A phenylalanine on a loop, next to a helical surface of alanines and glutamates, was the landmark of this binding site. The target was a helix-turn-helix transcriptional regulator from Mycobacteriales, and the binder was a 123-residue nanobody. Every structure and outcome described here was predicted by a model, and none was measured.

Target sequence: MRQPVTRIADYRRPHYERPIPGRPVAPGVERQQPVVPTAPPLRKPKLSRREVEVLMAWLAADSKEEAAEALFIAASTVSTHLARIRAKYTAVGRPAPTKTHLLARALQDGITRLEDW

Starting nanobody: EVQLVESGGGLVKPGGSLRLSCAASGFSLSRNSMAWFRQAPGKEREFVSAILRNGRTEYADSVKGRFTISRDNAKNSLYLQMNSLRAEDTAVYYCAAHPPFSDVEDISNVNVWGQGTLVTVSS

Modelled complex:
């Protein structure tokens, strides 16, 4: 059951803002329904296959050393790939400074699914 | 230093059983997806079975119901129990390690191979 009235005192807009402020109502009133553009799709960074492998191993690990062991590479190489991955997310306007952010991005982008966790 | 070493191959009659073992060193196999591949003479290396990092198992259709993959994390070892063996199962069997979350049937994803153990099924 949803908590309908919790701390969302300011969050009443979507259901009560049916007319867009500033839109005139013309005589002979067929309300000219604005075509509200759908939200643009999320911009996805172009991650290489190797970057996806490193990202997923990192998300599953408790440390960079554990990710590195599973990938058969050095921990410094894991760090280099993660920096590149984060830079790519920043470049598309979706910065991911923490592991939790990276997990959310991976889920949003279809790199992984929630049932895989 | 990273190494996979297979054992347990040999000659067996049709309908017989063998248990293959693969000892891993230099890494913990529990953090990887592990697989068995095989190569019959004159044929390409083919997928047999995998156990994923999360413990889920996969089998080629040709071995389903006859082969069982397992691992023992305490011994850092992978196993393949092969029952109801047929002449078509004759091959060199290879232990393989994949990165986590890779497609285990895709041979190009294998990071580490063992040297192989020969299984011969003959009357």
């Amino acid at each position: 059951m949803r908590q309908p009235v919790t701390r969302i005192a300011d969050y009443r807009r979507p259901h009560y803002e049916r007319p867009i402020p500033g839109r005139p109502v013309a005589p002979g009133v067929e309300r000219q329904q604005p075509v509200v553009p759908t939200a643009p799709p999320l911009r996805k960074p172009k991650l290489s296959r190797r970057e996806v492998e490193v990202l997923m191993a990192w998300l599953a690990a408790d440390s960079k050393e554990e990710a590195a062991e599973a990938l058969f590479i050095a921990a410094s190489t894991v760090s280099t790939h993660l920096a590149r991955i984060r830079a790519k997310y920043t470049a598309v306007g979706r910065p991911a400074p923490t592991k939790t952010h990276l997990l959310a991005r991976a889920l949003q982008d279809g790199i992984t699914r929630l049932e895989d966790w | 230093e990273v190494q996979l070493v297979e054992s347990g191959g040999g000659l067996v009659k049709p309908g017989g059983s063998l248990r293959l073992s693969c000892a891993a060193s230099g890494f913990s196999l529990s953090r990887n997806s592990m697989a068995w591949f095989r190569q019959a003479p004159g044929k390409e290396r083919e997928f047999v079975s995998a156990i994923l990092r999360n413990g889920r198992t996969e089998y080629a259709d040709s071995v389903k119901g006859r082969f069982t993959i397992s691992r023992d994390n305490a011994k850092n070892s992978l196993y393949l129990q092969m029952n109801s063996l047929r002449a078509e199962d004759t091959a060199v069997y290879y232990c393989a390690a994949h990165p986590p979350f890779s497609d285990v049937e895709d041979i190009s994803n294998v990071n580490v191979w063992g040297q192989g153990t020969l299984v011969t099924v003959s009357s």

Residues are numbered sequentially along each chain, not by an antibody scheme. At the start, that phenylalanine, target F72, was surrounded by binder V2, F27, N32, A97, N111 and V112. Each mutant was made from the best design so far, called the template, and compared with it.

## Mutant 1: F27V and F101I

The binder with F27V and F101I was predicted to bind far less avidly than the template. In CDR1, F27 had rested against target E69 and F72, while F101 in CDR3 had met target M56, A60 and W117. Both rings became smaller, branched side chains, and no reliable complex emerged. Lost packing was a plausible cause at either position.

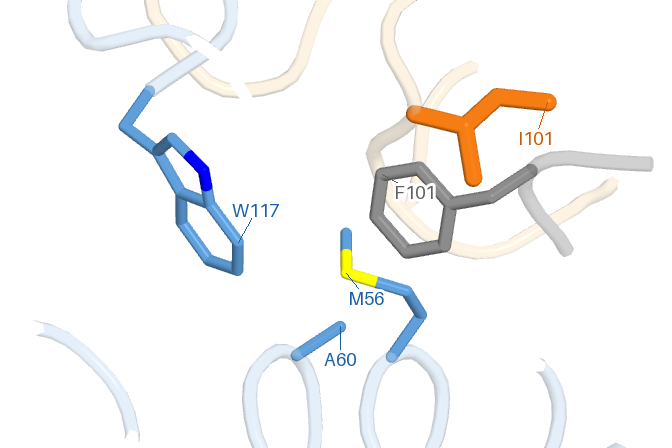
Binder F101I beside target M56, A60 and W117, with the old side chain gray, the new one orange and target residues blue. These views use one predicted model apiece and draw its polar contacts as dashes; the text goes by what most predictions agree on, which may be fewer bonds.

## Mutant 2: F101V

By the model's reckoning, F101V was a heavy loss for binding. The mutant could not be placed with confidence, so changing this CDR3 residue alone was enough to unsettle the prediction. Valine remained hydrophobic, but probably could not span target M56, A60 and W117 as the ring had.

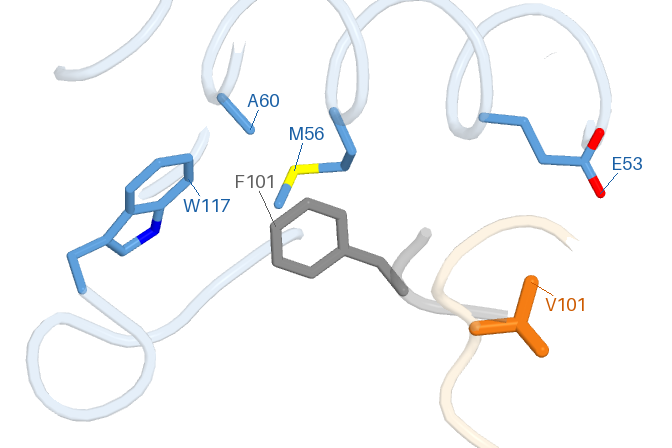
Binder F101V, laid onto the template's pose, with target E53, M56, A60 and W117.

## Mutant 3: F101L

The F101L variant was expected to bind much less tightly than the template. Leucine offered more reach than valine and no branch next to the backbone, yet it too gave no dependable complex. This suggested that the patch around target M56 and W117 needed the broad, flat face of a ring.

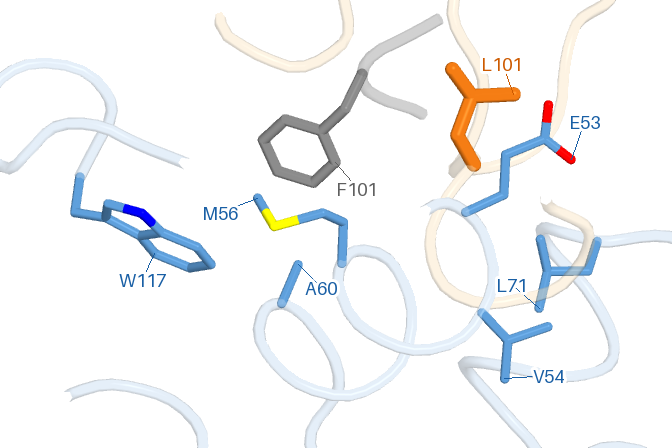
Binder F101L, laid onto the template's pose, among target residues including M56, A60 and W117.

## Mutant 4: F27Y and A97E

Introduced together, F27Y and A97E severely compromised the predicted affinity. Binder F27 and A97, the latter at the base of CDR3, had both touched target F72. One substitution added a hydroxyl, and the other put a carboxylate, costly to bury, where a methyl group had sat. Either could have disturbed the enclosure of F72, but the binding mode was too uncertain to tell.

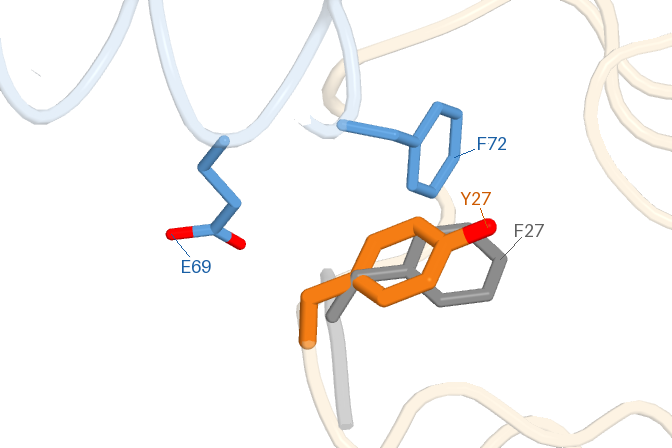
Binder F27Y, laid onto the template's pose, with target E69 and F72.

## Mutant 5: F101Y

As a variant of the template, F101Y was modelled as a far weaker binder. Tyrosine kept the ring that had lain against target M56, A60 and W117, but the complex no longer took a trustworthy shape. Aromaticity alone was apparently insufficient: the added hydroxyl may have lacked room or a hydrogen-bonding partner.

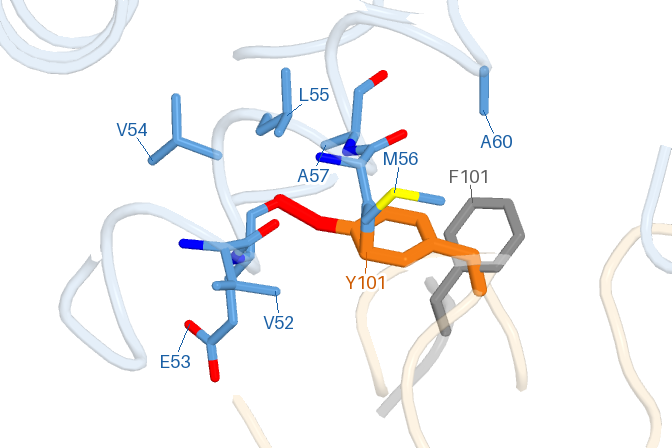
Binder F101Y with target residues including E53, M56, A57 and A60.

## Mutant 6: N111W

Carrying N111W, the computed complex appeared much less stable than the template's. Binder N111, late in CDR3, had bordered target F72. Tryptophan can stack against phenylalanine, but no credible arrangement was found here, perhaps because the rigid indole was too wide for an already crowded corner.

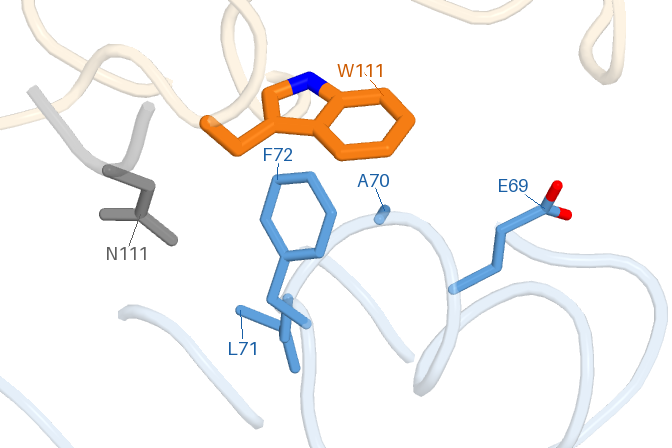
Binder N111W with target E69, A70, L71 and F72.

## Mutant 7: P100L

The binder with P100L was predicted to hold the target far less avidly than the template did. P100 in CDR3 had fitted against target A57 and A70, and the mutant's placement was unresolved. Leucine may have been too large for this close approach, or losing proline may have loosened the backbone that presented binder F101.

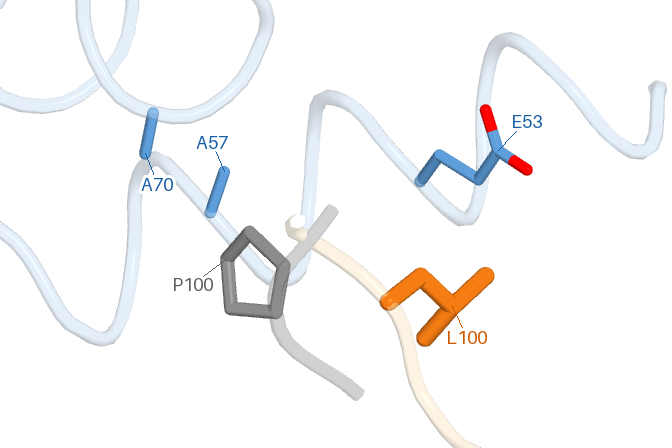
Binder P100L, laid onto the template's pose, with target E53, A57 and A70.

## Mutant 8: N32A

As the model saw it, N32A was a loss for binding. N32 in CDR1 had hydrogen-bonded to the backbone of target A70 while touching A70 and F72. The mutant's geometry was uncertain, but a methyl group could not have made that bond, which offered a likely explanation.

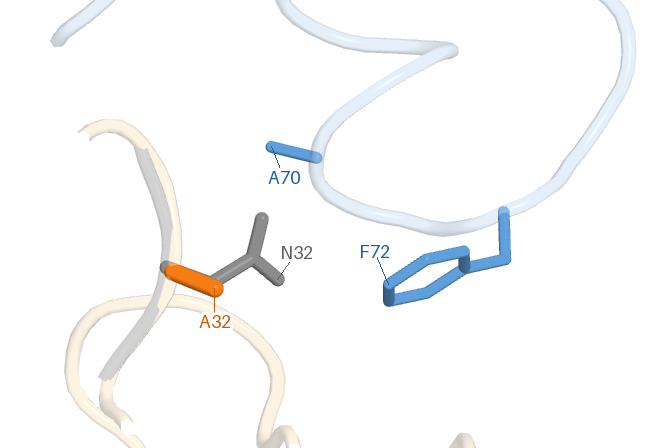
Binder N32A, laid onto the template's pose, with target A70 and F72.

## Mutant 9: N32W

The N32W variant was expected to bind far less tightly than the template. Like alanine, tryptophan removed the amide that had bonded to target A70 and left no convincing complex. The heavier penalty suggested that crowding near target A70 and F72 added to the cost.

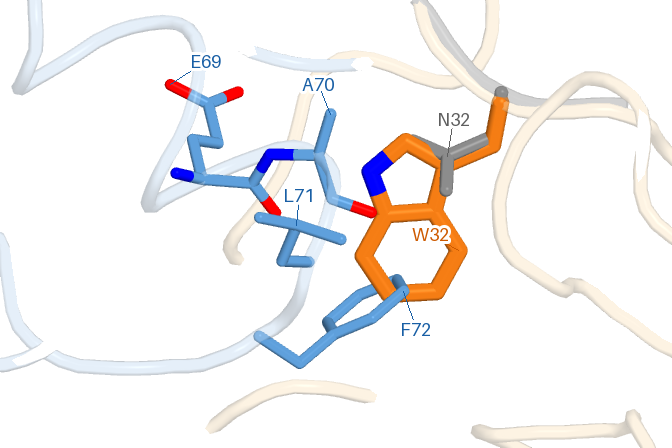
Binder N32W, laid onto the template's pose, with target E69, A70, L71 and F72.

## Mutant 10: N109R

Introduced into CDR3, N109R improved the predicted affinity. Asparagine had only grazed target R49 and E53, whereas the longer arginine lay along R49 and formed a salt bridge with E53. These gains evidently outweighed its closeness to the positive charges of target R49 and R50. This mutant became the template.

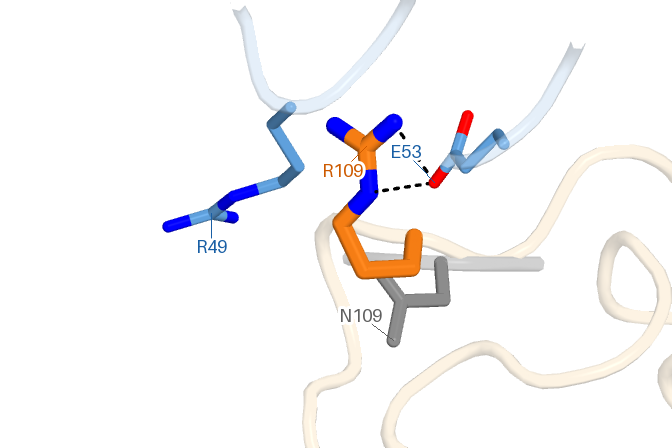
Binder N109R with target R49 and E53.

## Mutant 11: F101I and V112P

With F101I and V112P, the new template became a much weaker binder in the model. F101 had covered target M56, A60 and W117, and V112, at the end of CDR3, had touched target F72. No reliable structure resulted. Losing the ring fitted the earlier pattern, although proline could also have distorted the strand beside F72.

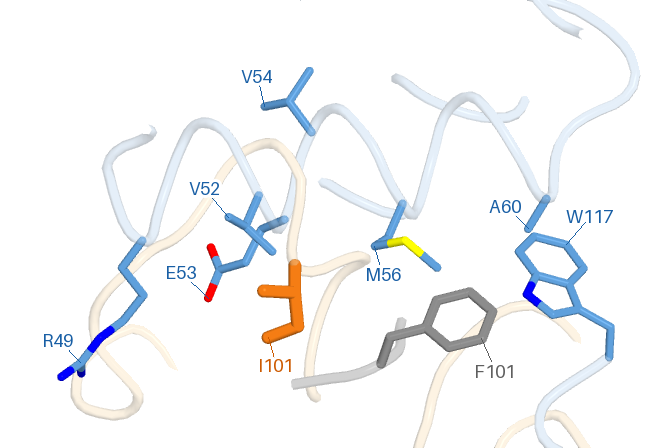
Binder F101I, laid onto the template's pose, among target residues including M56, A60 and W117.

## Mutant 12: F101L

Carrying F101L, now alongside binder R109, the modelled complex appeared far less stable than the template's. As before, the mutant had no well-defined position on the target. The benefit of R109 apparently could not make up for removing the ring from target M56, A60 and W117.

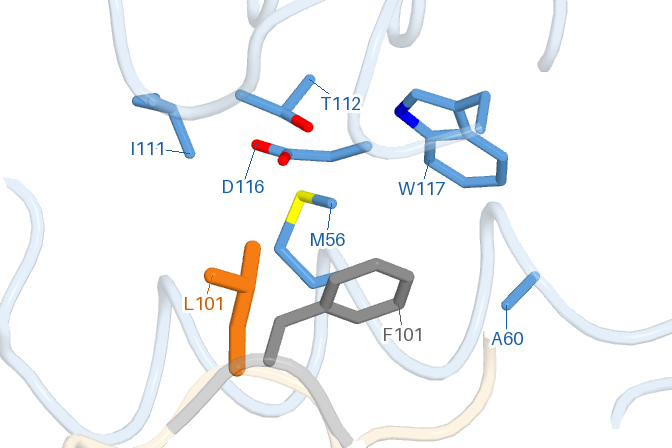
Binder F101L, laid onto the template's pose, among target residues including M56, A60, D116 and W117.

## Mutant 13: L52R and N111R

The binder with L52R and N111R was predicted to bind more avidly than the template. Position 52 in CDR2 made no persistent target contact before or after. Binder R111 kept the contact with target F72 and added a salt bridge to target E53, so a flexible cation seemed to fit where tryptophan had not. That bridge was a plausible source of the gain, but neither substitution was tested alone. Both were carried forward.

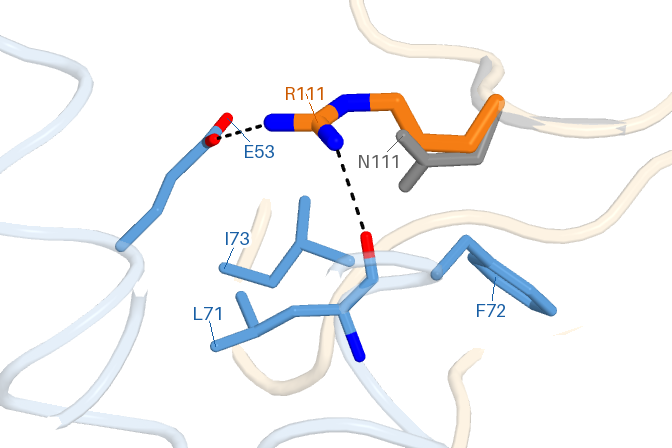
Binder N111R with target E53, L71, F72 and I73, the previous binder laid onto the new pose.

## Mutant 14: F27Y and S28E

In the prediction, F27Y with S28E was a major loss for binding. F27 had leaned on target E69 and F72, and its CDR1 neighbor S28 had made a backbone hydrogen bond to E69. The new contacts could not be trusted. Glutamate may have been repelled by target E69, and tyrosine had now appeared in two poor mutants, though never by itself.

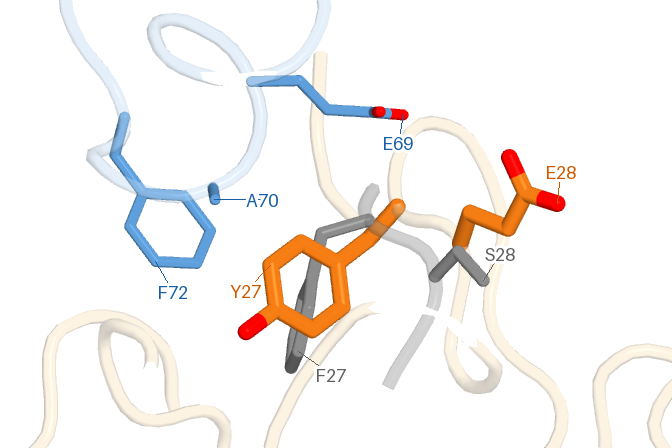
Binder F27Y and S28E with target E69, A70 and F72.

## Mutant 15: F27K and D106V

The variant with F27K and D106V was expected to bind much less tightly than the template. Lysine only brushed target E69 and F72, where the ring had packed, and valine removed a salt bridge between CDR3 and target R49. Binder S28 also lost its hydrogen bond to target E69, while binder N32 and R53 lost their packing against target A70 and A60, respectively. The pair seemed to loosen the interface well beyond the substituted sites.

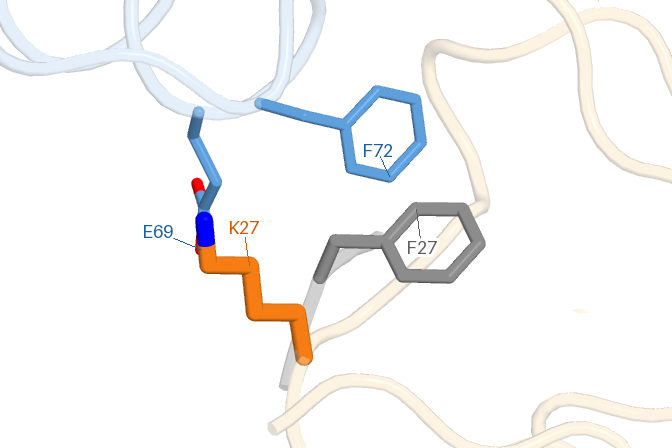
Binder F27K with target E69 and F72.

## Mutant 16: S28T and H98M

Introduced together, S28T and H98M greatly improved the computed affinity. Threonine preserved the backbone hydrogen bond to target E69. In CDR3, methionine lightly touched target A70, where histidine had made no lasting contact. Elsewhere, binder N54 gained a hydrogen bond to the backbone of target D116, and binder P99 settled against target L71. The substituted residues' own contacts did not explain so large a gain; either or both may have helped to seat the loops. Both entered the template.

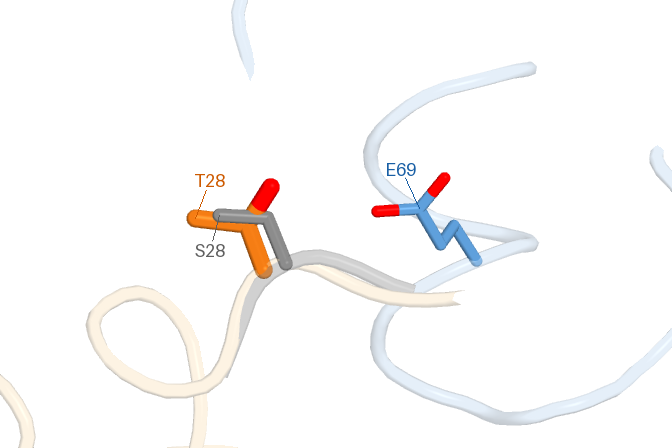
Binder S28T with target E69.

## Mutant 17: R31N and P99N

The mutant combining R31N and P99N was modelled as a far weaker binder than the template. R31 in CDR1 had formed salt bridges with target E66 and E69, and P99 in CDR3 had rested on target E53 and L71. No secure binding mode remained. The lost charge, the lost rigidity of proline, or both could have been responsible.

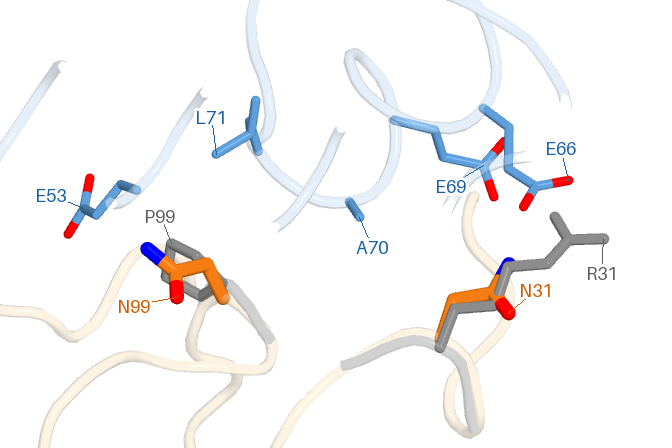
Binder R31N and P99N, laid onto the template's pose, with target E53, E66, E69, A70 and L71.

## Mutant 18: R31K and R53W

Carrying R31K and R53W, the predicted complex appeared much less stable than the template's. Lysine kept the charge but paired with target D62 instead of E66 and E69. In CDR2, tryptophan lay against target A60, D116 and W117, giving up arginine's hydrogen bond to the A60 backbone. Binder A97 also lost contact with target F72, and binder F101 with target A60. The new contacts apparently did not repay these losses, which could not be assigned to one substitution.

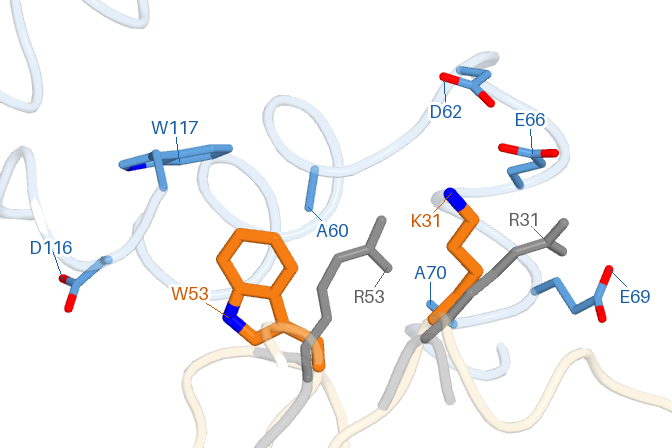
Binder R31K and R53W with target residues including A60, D62, E66, E69, D116 and W117.

## The design and its site

The best design was mutant 16, which carried S28T, L52R, H98M, N109R and N111R. It had a confidently modelled interface and was predicted to bind far better than the starting nanobody.

Final sequence: EVQLVESGGGLVKPGGSLRLSCAASGFTLSRNSMAWFRQAPGKEREFVSAIRRNGRTEYADSVKGRFTISRDNAKNSLYLQMNSLRAEDTAVYYCAAMPPFSDVEDISRVRVWGQGTLVTVSS

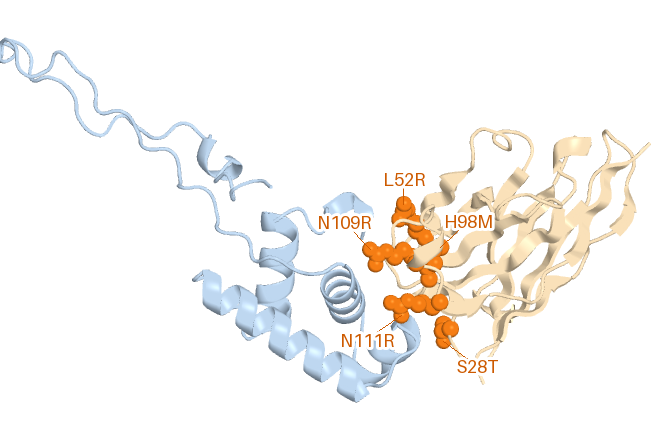
The final complex, with the target pale blue, the binder pale orange and side chains that differ from the start as orange spheres.

The predictions favored a close fit at two nonpolar patches. Against target M56, A60 and W117, they favored phenylalanine at binder position 101 over valine, leucine or tyrosine. Around target F72, the best design retained binder V2, F27, A97 and V112, although V2 was never varied and the others were changed only in double mutants. Between the patches, the target's alanines were best met by binder P100 and by the hydrogen-bonding amide of binder N32.

The predictions also favored arginines facing the target's glutamates: binder R109 and R111 at E53, and binder R31 at E66 and E69, with only R109 tested in isolation. Binder T28 and M98 were favored as a pair. The changes to avoid were tryptophan at binder positions 32 and 111, leucine at 100, loss of the amide at 32 and every tested replacement of F101. On the less direct evidence of double mutants, so were new acidic side chains beside target E69 and F72.